# Antibody Fv mutations at the interface with a DUF1902 domain-containing protein

The starting design is an antibody Fv modelled against a DUF1902 domain-containing protein. Every structure and binding outcome described here comes from computation rather than experiment.

Target: MKPVQFLLRGYAEHKDGVWQAFCIDLCLAVQGESREEVIRKLHEQTYDYLKDIFEGEDYPYAAQLLARKAPLVQRLKYHYLAYREQVSRLRDVFTFKDAMPLKLA

Starting design: VH: EVQLQQSGPELVKPGASVKISCKASGYTSTVKNMHWVKQSHGKSLEWVGYTYGSRGNTGYNQKFKSKATLTLDNSSRTAYMELRSLTSEDSAVYYCVRYEFVGLGFTLEYWGQGTTLTVSS VL: DIKMTQSPSSMYASLGERVTITCKASQGIYDLLSWFQQKPGKSPKTLIYRTSNLADGVPSRFSGSGSGQDYSLTISSLEYEDMGIYYCLQAGSLPYTFGAGTKLELK

A model of the two together, with the target as the first chain:
Amino acid sequence: MKPVQFLLRGYAEHKDGVWQAFCIDLCLAVQGESREEVIRKLHEQTYDYLKDIFEGEDYPYAAQLLARKAPLVQRLKYHYLAYREQVSRLRDVFTFKDAMPLKLA
Amino acid sequence: EVQLQQSGPELVKPGASVKISCKASGYTSTVKNMHWVKQSHGKSLEWVGYTYGSRGNTGYNQKFKSKATLTLDNSSRTAYMELRSLTSEDSAVYYCVRYEFVGLGFTLEYWGQGTTLTVSS
Amino acid sequence: DIKMTQSPSSMYASLGERVTITCKASQGIYDLLSWFQQKPGKSPKTLIYRTSNLADGVPSRFSGSGSGQDYSLTISSLEYEDMGIYYCLQAGSLPYTFGAGTKLELK
């Protein structure tokens, strides 16, 4: 039942003076003022989301909440950007694929 | 069914601050996500920002970043929006809104009743 | 910010008439578009989320469609209770932005 880690996949982009980051497997998004801040916020929000599902009041809704993926177009964008980064450097957008330890009780 | 109860109407003078509350009840989920929307002149809707998570992470519409402070008190299931340095342009109805999860998506499902703010000298 | 251009700004329609309201986004919003109905003195009520999904309790005469930048809300057969103001909202990019609204009145 309880995973020991979660693979956080997504992309971040700088637009209109602000960074936004997206998790494509759970349809989560955050906003920040730097690359580092927006990634930290997404990790924190993803952790809280999963903790509420597995250890909190959202447990009765776990099936719905774990199936809540980003729209298909965003998932395709993630794969496209990951490919583009192999060919050239991008300044205002990047992808990430981070293993996130879960300290679930 | 989630119900959102906002604090009552406010009549304040320019330059003052106000803190609007929004309490969630009737649903088992905590008030870990809350969005705020401003409605001017009974028609114009603007998204102010949100709070999410146990650490109260926030995101703001840049237009409101210097005007509003959004906080969350998980223990009381209450979200707050503080508006500062009030002017007549801040006179509006303010809504708190909570996302609800349905099927394969989510929506802004539950709206509070609105809090009318009137700023006049 | 993504500009949502909603059309028309107001309209009159007869009972039983098919009504269509449109929203155009200034850029792609990944089909993350919702529609709301607001009656005088009331809070908005969600009709449609993620372009075409009916919210619980919303009559089947409401439907949504669209993709990319172009979206529409259709009422297949107008009823008296459908009078009010309709808004679209994009949630594809922060800040979330609303259309200006469409006032629907009985002819």
């Amino acid at each position: 039942m309880k995973p020991v880690q979660f693979l956080l996949r997504g992309y971040a982009e700088h637009k209109d003076g602000v960074w936004q980051a997206f998790c494509i497997d759970l349809c989560l998004a955050v906003q920040g003022e730097s690359r580092e801040e927006v990634i930290r916020k997404l990790h924190e929000q993803t952790y809280d989301y999963l903790k509420d599902i597995f250890e909190g009041e959202d447990y009765p809704y776990a099936a719905q909440l774990l199936a809540r993926k980003a729209p298909l177009v965003q998932r395709l964008k993630y794969h496209y950007l990951a490919y583009r980064e192999q060919v050239s450097r991008l300044r205002d957008v990047f992808t990430f694929k981070d293993a996130m330890p879960l300290k679930l009780a | 069914e989630v119900q959102l109860q906002q604090s009552g109407p406010e009549l304040v003078k320019p330059g003052a601050s106000v803190k609007i509350s929004c309490k969630a009840s009737g649903y088992t989920s905590t008030v870990k996500n809350m969005h705020w929307v401003k409605q001017s002149h009974g028609k114009s809707l603007e998204w102010v920002g949100y709070t999410y998570g146990s650490r109260g992470n926030t995101g703001y519409n840049q237009k409101f970043k210097s005007k509003a402070t959004l906080t969350l008190d998980n223990s009381s299931r209450t979200a707050y929006m503080e508006l500062r340095s009030l002017t007549s342009e801040d006179s509006a109805v303010y809504y708190c809104v909570r996302y609800e999860f349905v099927g394969l998506g989510f929506t802004l499902e539950y709206w509070g009743q609105g809090t009318t703010l009137t700023v006049s000298s | 910010d993504i500009k949502m251009t909603q059309s028309p700004s107001s309209m009159y329609a007869s009972l039983g008439e098919r009504v269509t309201i449109t929203c155009k986004a200034s850029q792609g919003i990944y089909d993350l578009l919702s529609w709301f109905q607001q009656k005088p003195g009331k809070s908005p009520k969600t009709l449609i989320y993620r372009t075409s999904n009916l919210a619980d309790g919303v009559p089947s005469r409401f439907s949504g469609s669209g993709s990319g930048q172009d979206y529409s809300l259709t009422i297949s057969s107008l009823e008296y209770e459908d009078m009010g103001i309709y808004y679209c909202l994009q949630a594809g990019s922060l800040p979330y932005t609303f259309g200006a609204g469409t006032k629907l009145e009985l002819k």

Numbering is sequential along each chain. Binder residues are marked VH or VL, and unmarked residues belong to the target.

CDR-H2 lies along a target helix, making polar contacts with K41, E44 and D48, while CDR-H3 rests against L65 and R68. CDR-L1 covers P71, V73 and Q74, and CDR-L3 meets the strand residues Q20 and Q31. Each candidate is built on, and compared with, the best design so far, called the reference.

## 1. VH Y50E and VL S93F

VH Y50 grazes A29, V30, Q31 and Q45, and VL S93 hydrogen-bonds to Q20. The predicted outcome for the pair is a large loss. No reliable pose emerges. Burying a charge or replacing a small hydrogen-bonding group with a ring could each be responsible.

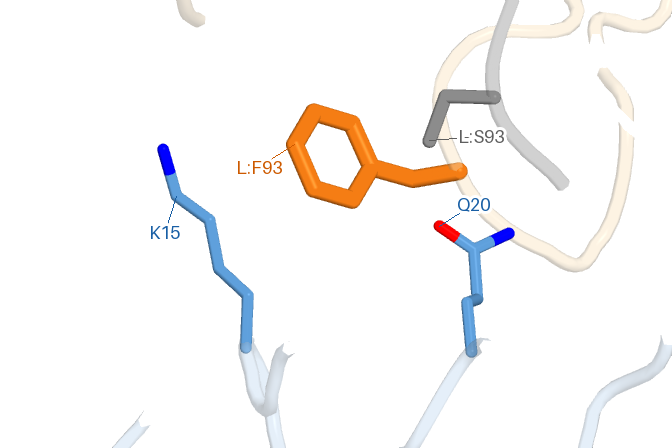
VL S93F near K15 and Q20, with the old side chain gray, the new one orange and target residues blue. Here and below, any dashes link polar atoms that lie close in one sampled model; the text goes by what most predictions agree on, which may be fewer bonds.

## 2. VH G103I

VH G103, in CDR-H3, only brushes Q64. The mutant likely binds on par with the reference. The isoleucine lightly touches A29, while VH L104 gains packing on A29 and a backbone hydrogen bond to R68. The loop appears to accommodate the bulk without net benefit.

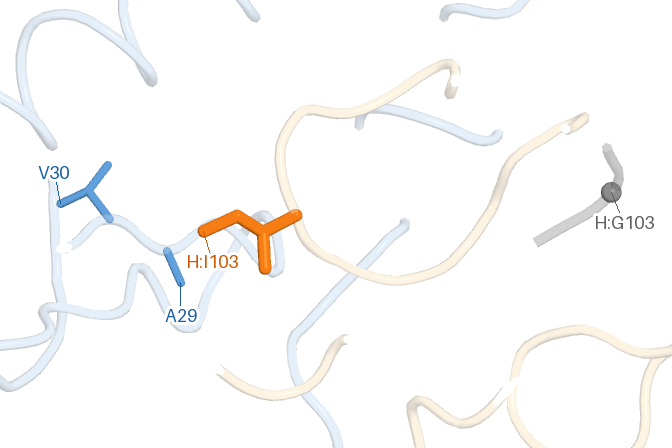
VH G103I near A29 and V30, with the old binder overlaid on the new pose.

## 3. VH Y52K and VH S54F

In CDR-H2, VH Y52 lies against Q45, and VH S54 hydrogen-bonds to D48 through both backbone and side chain. With both mutations in place, the target is predicted to be engaged far worse. The complex cannot be placed confidently. Phenylalanine lacks the hydroxyl that pairs with D48, a plausible cost, although this candidate cannot separate the two mutations.

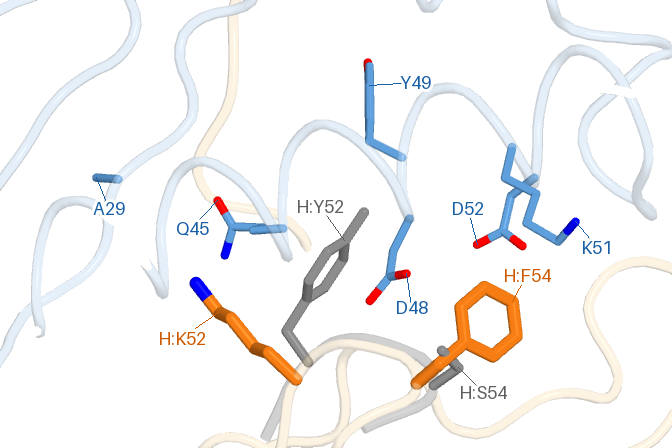
VH Y52K and VH S54F, with surrounding residues including Q45, D48 and D52.

## 4. VL Y30R and VL R50L

VL Y30 covers P71, V73 and Q74 and hydrogen-bonds to K77, while VL R50 skims K69, A70 and P71. Under these mutations, modelled binding is much worse, and no dependable pose results. Arginine may suit a partly nonpolar patch beside K77 poorly, but VL R50L could also contribute.

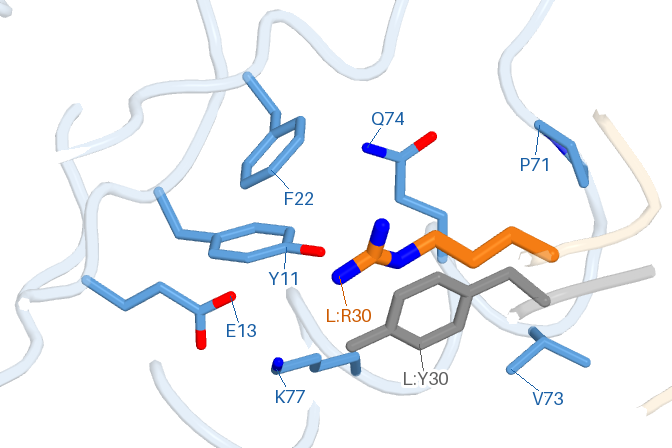
VL Y30R, with surrounding residues including P71, V73, Q74 and K77.

## 5. VH Y52F and VH F101Y

VH Y52 contacts Q45, and VH F101 rests on L65 and R68. Per the model, the pair probably does not alter affinity. The pose shifts, leaving VH F52 on Q45 and VH Y101 only grazing L28. Both mutations keep an aromatic ring, which may explain the tolerance.

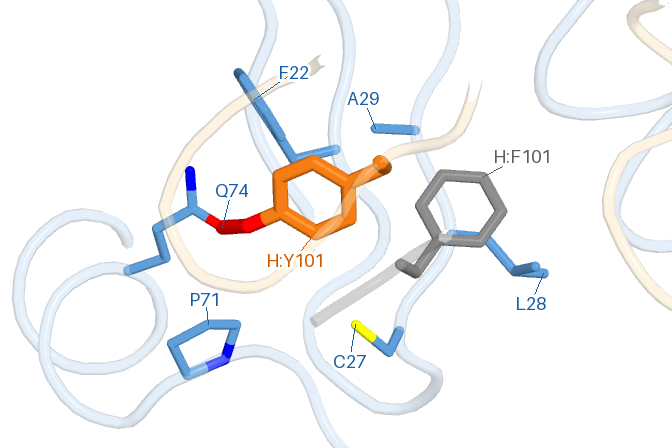
VH F101Y near residues including F22, C27 and L28, with the old binder overlaid.

## 6. VH G53L

VH G53 sits in CDR-H2, in slight contact with D48. Leucine here is expected to weaken binding, and the resulting pose is uncertain. It may crowd the helix or disfavor a backbone conformation that glycine permits.

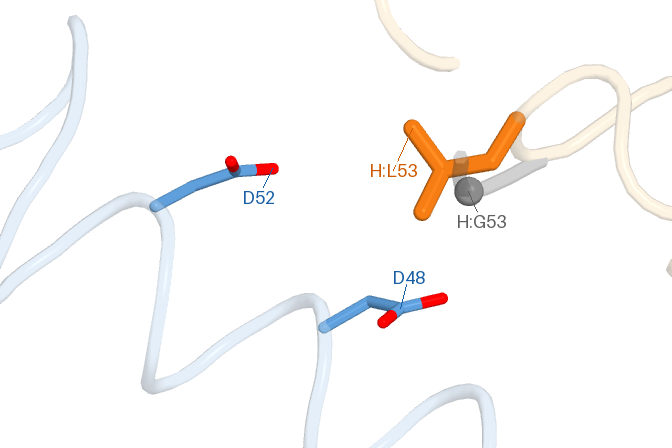
VH G53L near D48 and D52.

## 7. VL Q27Y

VL Q27, in CDR-L1, makes marginal contact with K15. The computed outcome is a wash. The tyrosine finds no consistent partner, suggesting that this position is too peripheral for a ring to help.

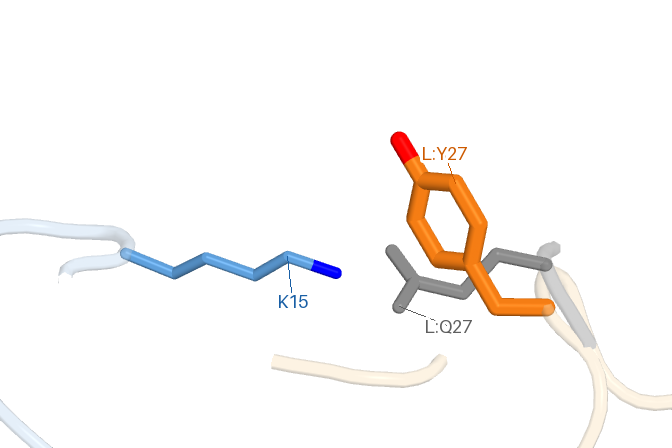
VL Q27Y near K15.

## 8. VL L32F

VL L32, in CDR-L1, lies against P71. The mutant is likely a better binder and becomes the reference.

The phenylalanine reaches C27. CDR-H3 also gains contacts: VH F101 with D58, VH V102 with Q45, and a hydrogen bond between the backbones of VH L104 and C27. The hydrogen bonds from VH Y60 to Q31 and VL D1 to D16 disappear, as does the close approach of those two aspartates. The larger ring plausibly fills space beside C27 and helps seat CDR-H3.

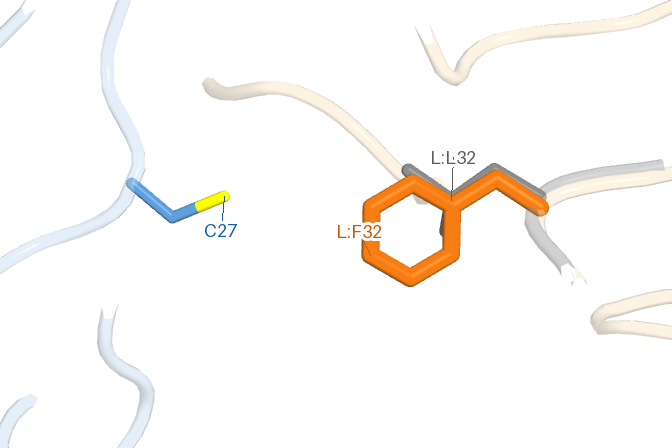
VL L32F near C27, with the old binder overlaid.

## 9. VH Y50I and VH F101L

VH Y50 lightly touches A29, V30 and Q45, and VH F101 now lies against D58, Y61 and L65. With this pair in place, the target is predicted to be engaged less well.

The pose shifts, and neither new residue holds a contact. VH K32 and VH R55 gain salt bridges to D52 and D48, but the VH R98 bridge to E57 and the VH L104 bond to C27 are lost. The smaller aliphatic side chains may lack the reach of the rings, though their separate effects are unknown.

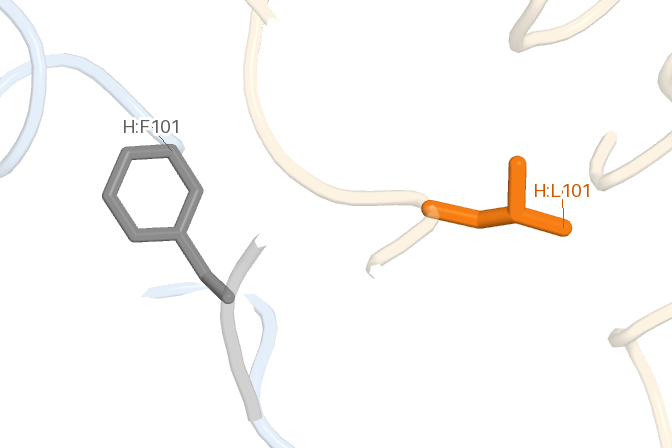
VH F101L with the old binder overlaid and no target residue close enough to draw.

## 10. VL F32I

VL F32 rests against C27. Under this mutation, modelled binding is worse. The isoleucine contacts P71 instead, as the original leucine did, and CDR-H3 loses packing on D58, Y61 and Q45. Both aliphatic residues thus trail phenylalanine, supporting the inference that the ring's size and shape matter.

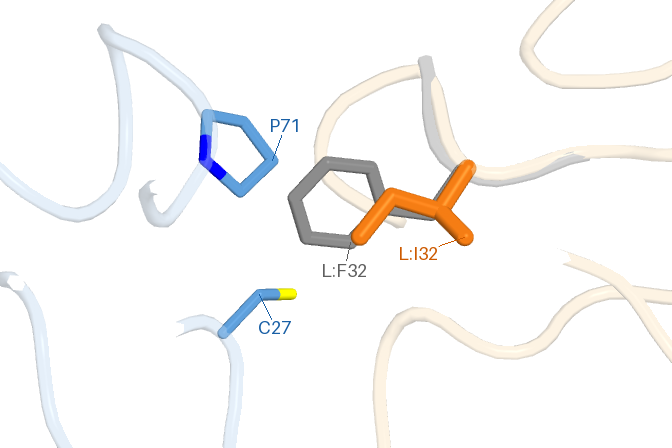
VL F32I near C27 and P71, with the old binder overlaid.

## 11. VL L94F

VL L94, in CDR-L3, lies across the strand residues A29, V30 and Q31. Per the model, the mutation probably boosts affinity greatly, and it is carried forward.

Phenylalanine keeps those contacts and restores the backbone hydrogen bond to Q20 seen at the start. VH Y50 and VH Y60 gain hydrogen bonds to Q31, and VH N57 settles against K41, while CDR-H3 gives up contacts with E57, D58 and Q45. A broad, flat ring may cover the strand better and steady the neighboring polar contacts.

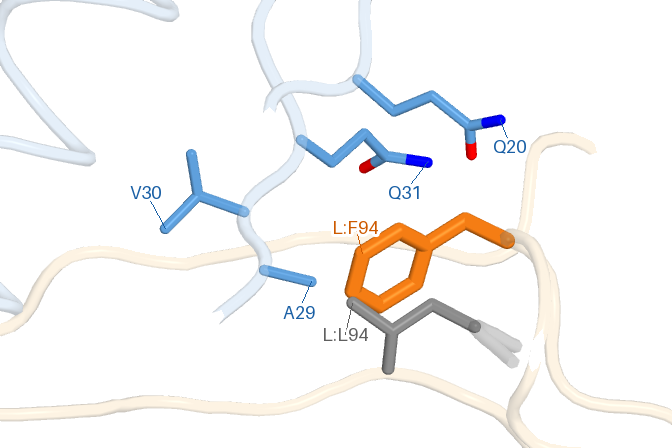
VL L94F near Q20, A29, V30 and Q31.

## 12. VH Y52K

VH Y52 rests on Q45. Lysine is expected to leave binding as is. It retains that packing and hydrogen-bonds to Q45 and the A29 backbone, while the VH K32 salt bridge to D58 is lost. This tolerance points toward VH S54F as the problem in candidate 3, although the reference has since changed.

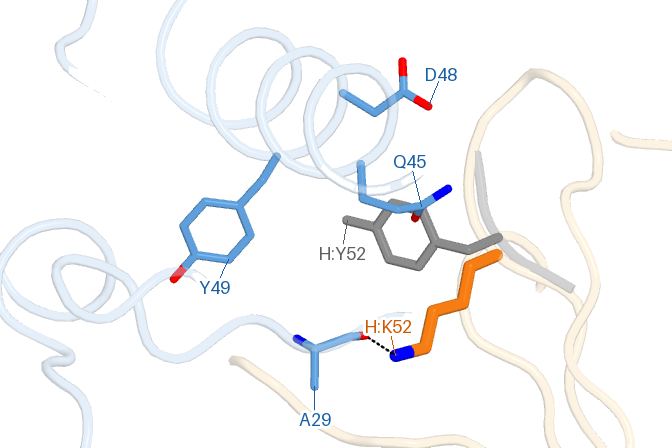
VH Y52K near A29, Q45, D48 and Y49.

## 13. VH F106W and VL Y30F

VH F106 lies against R68, and VL Y30 covers P71, V73 and Q74. The predicted outcome is a gain, and both mutations enter the reference.

VL F30 keeps the same contacts and extends its packing to K77, whereas VH W106 only brushes K69. A nonpolar ring may suit this patch, including the aliphatic part of K77, but neither mutation is tested alone, so neither can take the credit.

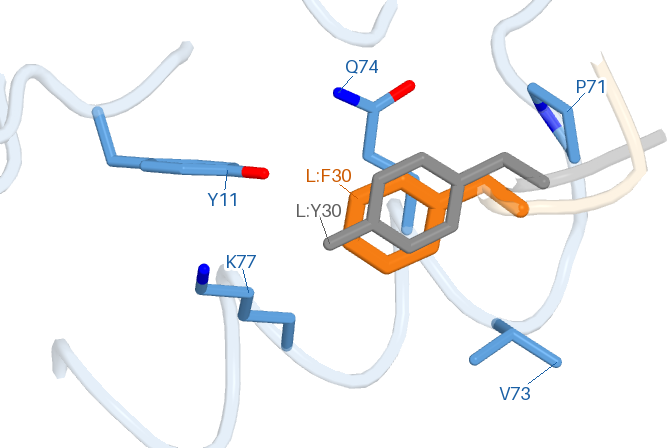
VL Y30F near Y11, P71, V73, Q74 and K77.

## 14. VH T30S

VH T30, in CDR-H1, hydrogen-bonds to E57. The mutant likely binds about as well as the reference. Serine preserves the bond, and VH Y27 gains contacts with Y61. The threonine methyl group appears dispensable.

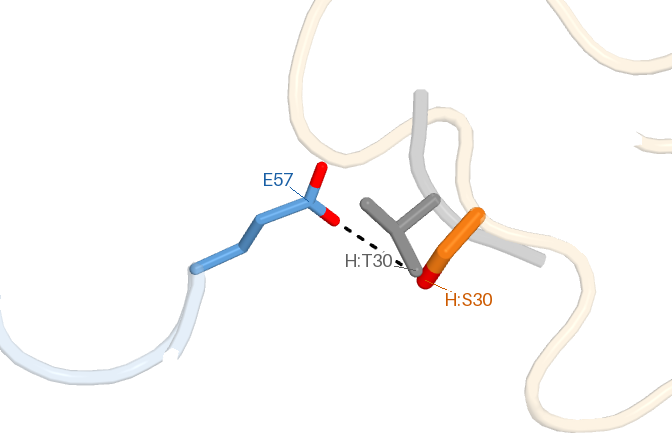
VH T30S near E57.

## 15. VH T28P

VH T28, also in CDR-H1, grazes E57. With proline in place, the target is predicted to be engaged equally well. The contact stays marginal, and VH Y27 gains a hydrogen bond to the E57 backbone. This edge position seems to contribute little.

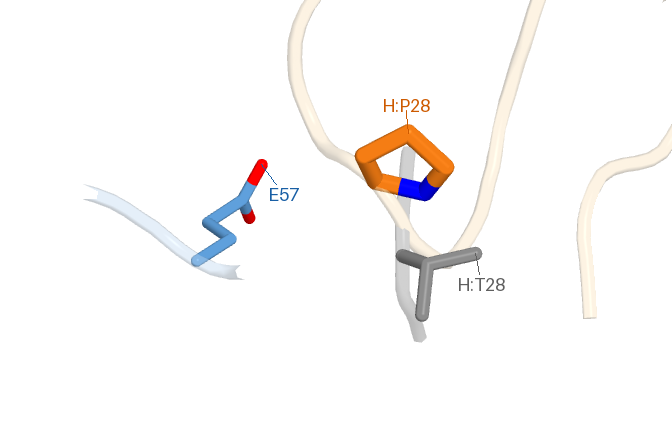
VH T28P near E57.

## Final design

Candidate 13 is the best overall, combining VL Y30F, VL L32F, VL L94F and VH F106W. Its interface is modelled with confidence, and it is predicted to bind far better than the starting design.

Final design: VH: EVQLQQSGPELVKPGASVKISCKASGYTSTVKNMHWVKQSHGKSLEWVGYTYGSRGNTGYNQKFKSKATLTLDNSSRTAYMELRSLTSEDSAVYYCVRYEFVGLGWTLEYWGQGTTLTVSS VL: DIKMTQSPSSMYASLGERVTITCKASQGIFDFLSWFQQKPGKSPKTLIYRTSNLADGVPSRFSGSGSGQDYSLTISSLEYEDMGIYYCLQAGSFPYTFGAGTKLELK

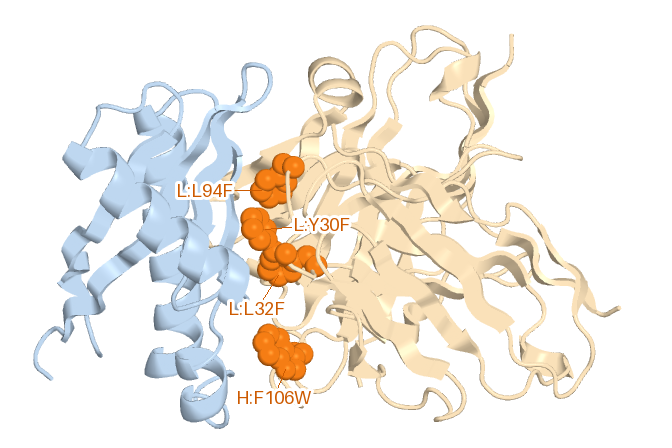
The final complex, with the target pale blue, the binder pale orange and the mutated side chains as orange spheres.

## What the target favors

The predictions favor aromatic packing bordered by polar contacts. The clearest preferences are phenylalanine at VL 94, across A29, V30 and Q31, and at VL 32, against C27 and P71. Smaller aliphatic residues fare worse at both. Phenylalanine at VL 30, over P71 to K77, and tryptophan at VH 106 are supported only as a pair.

In the final model, VH S54, VH R55, VH N57 and VH T58 hold the helix through K41, E44 and D48. VH Y50 and VH Y60 bond to Q31, VL S93 to K15 and Q20, and VH F101 lies against L28, Y49 and R68. The predictions favor keeping these contacts and leaving glycine at VH 53. VH 28, VH 30, VH 52, VH 103 and VL 27 accept the substitutions tried without clear benefit.

On the weaker evidence of paired mutations, the predictions argue against bulky rings at VH 54 and VL 93, and against removing the rings at VH 50, VH 101 and VL 30, particularly by placing a charge at VH 50 or VL 30.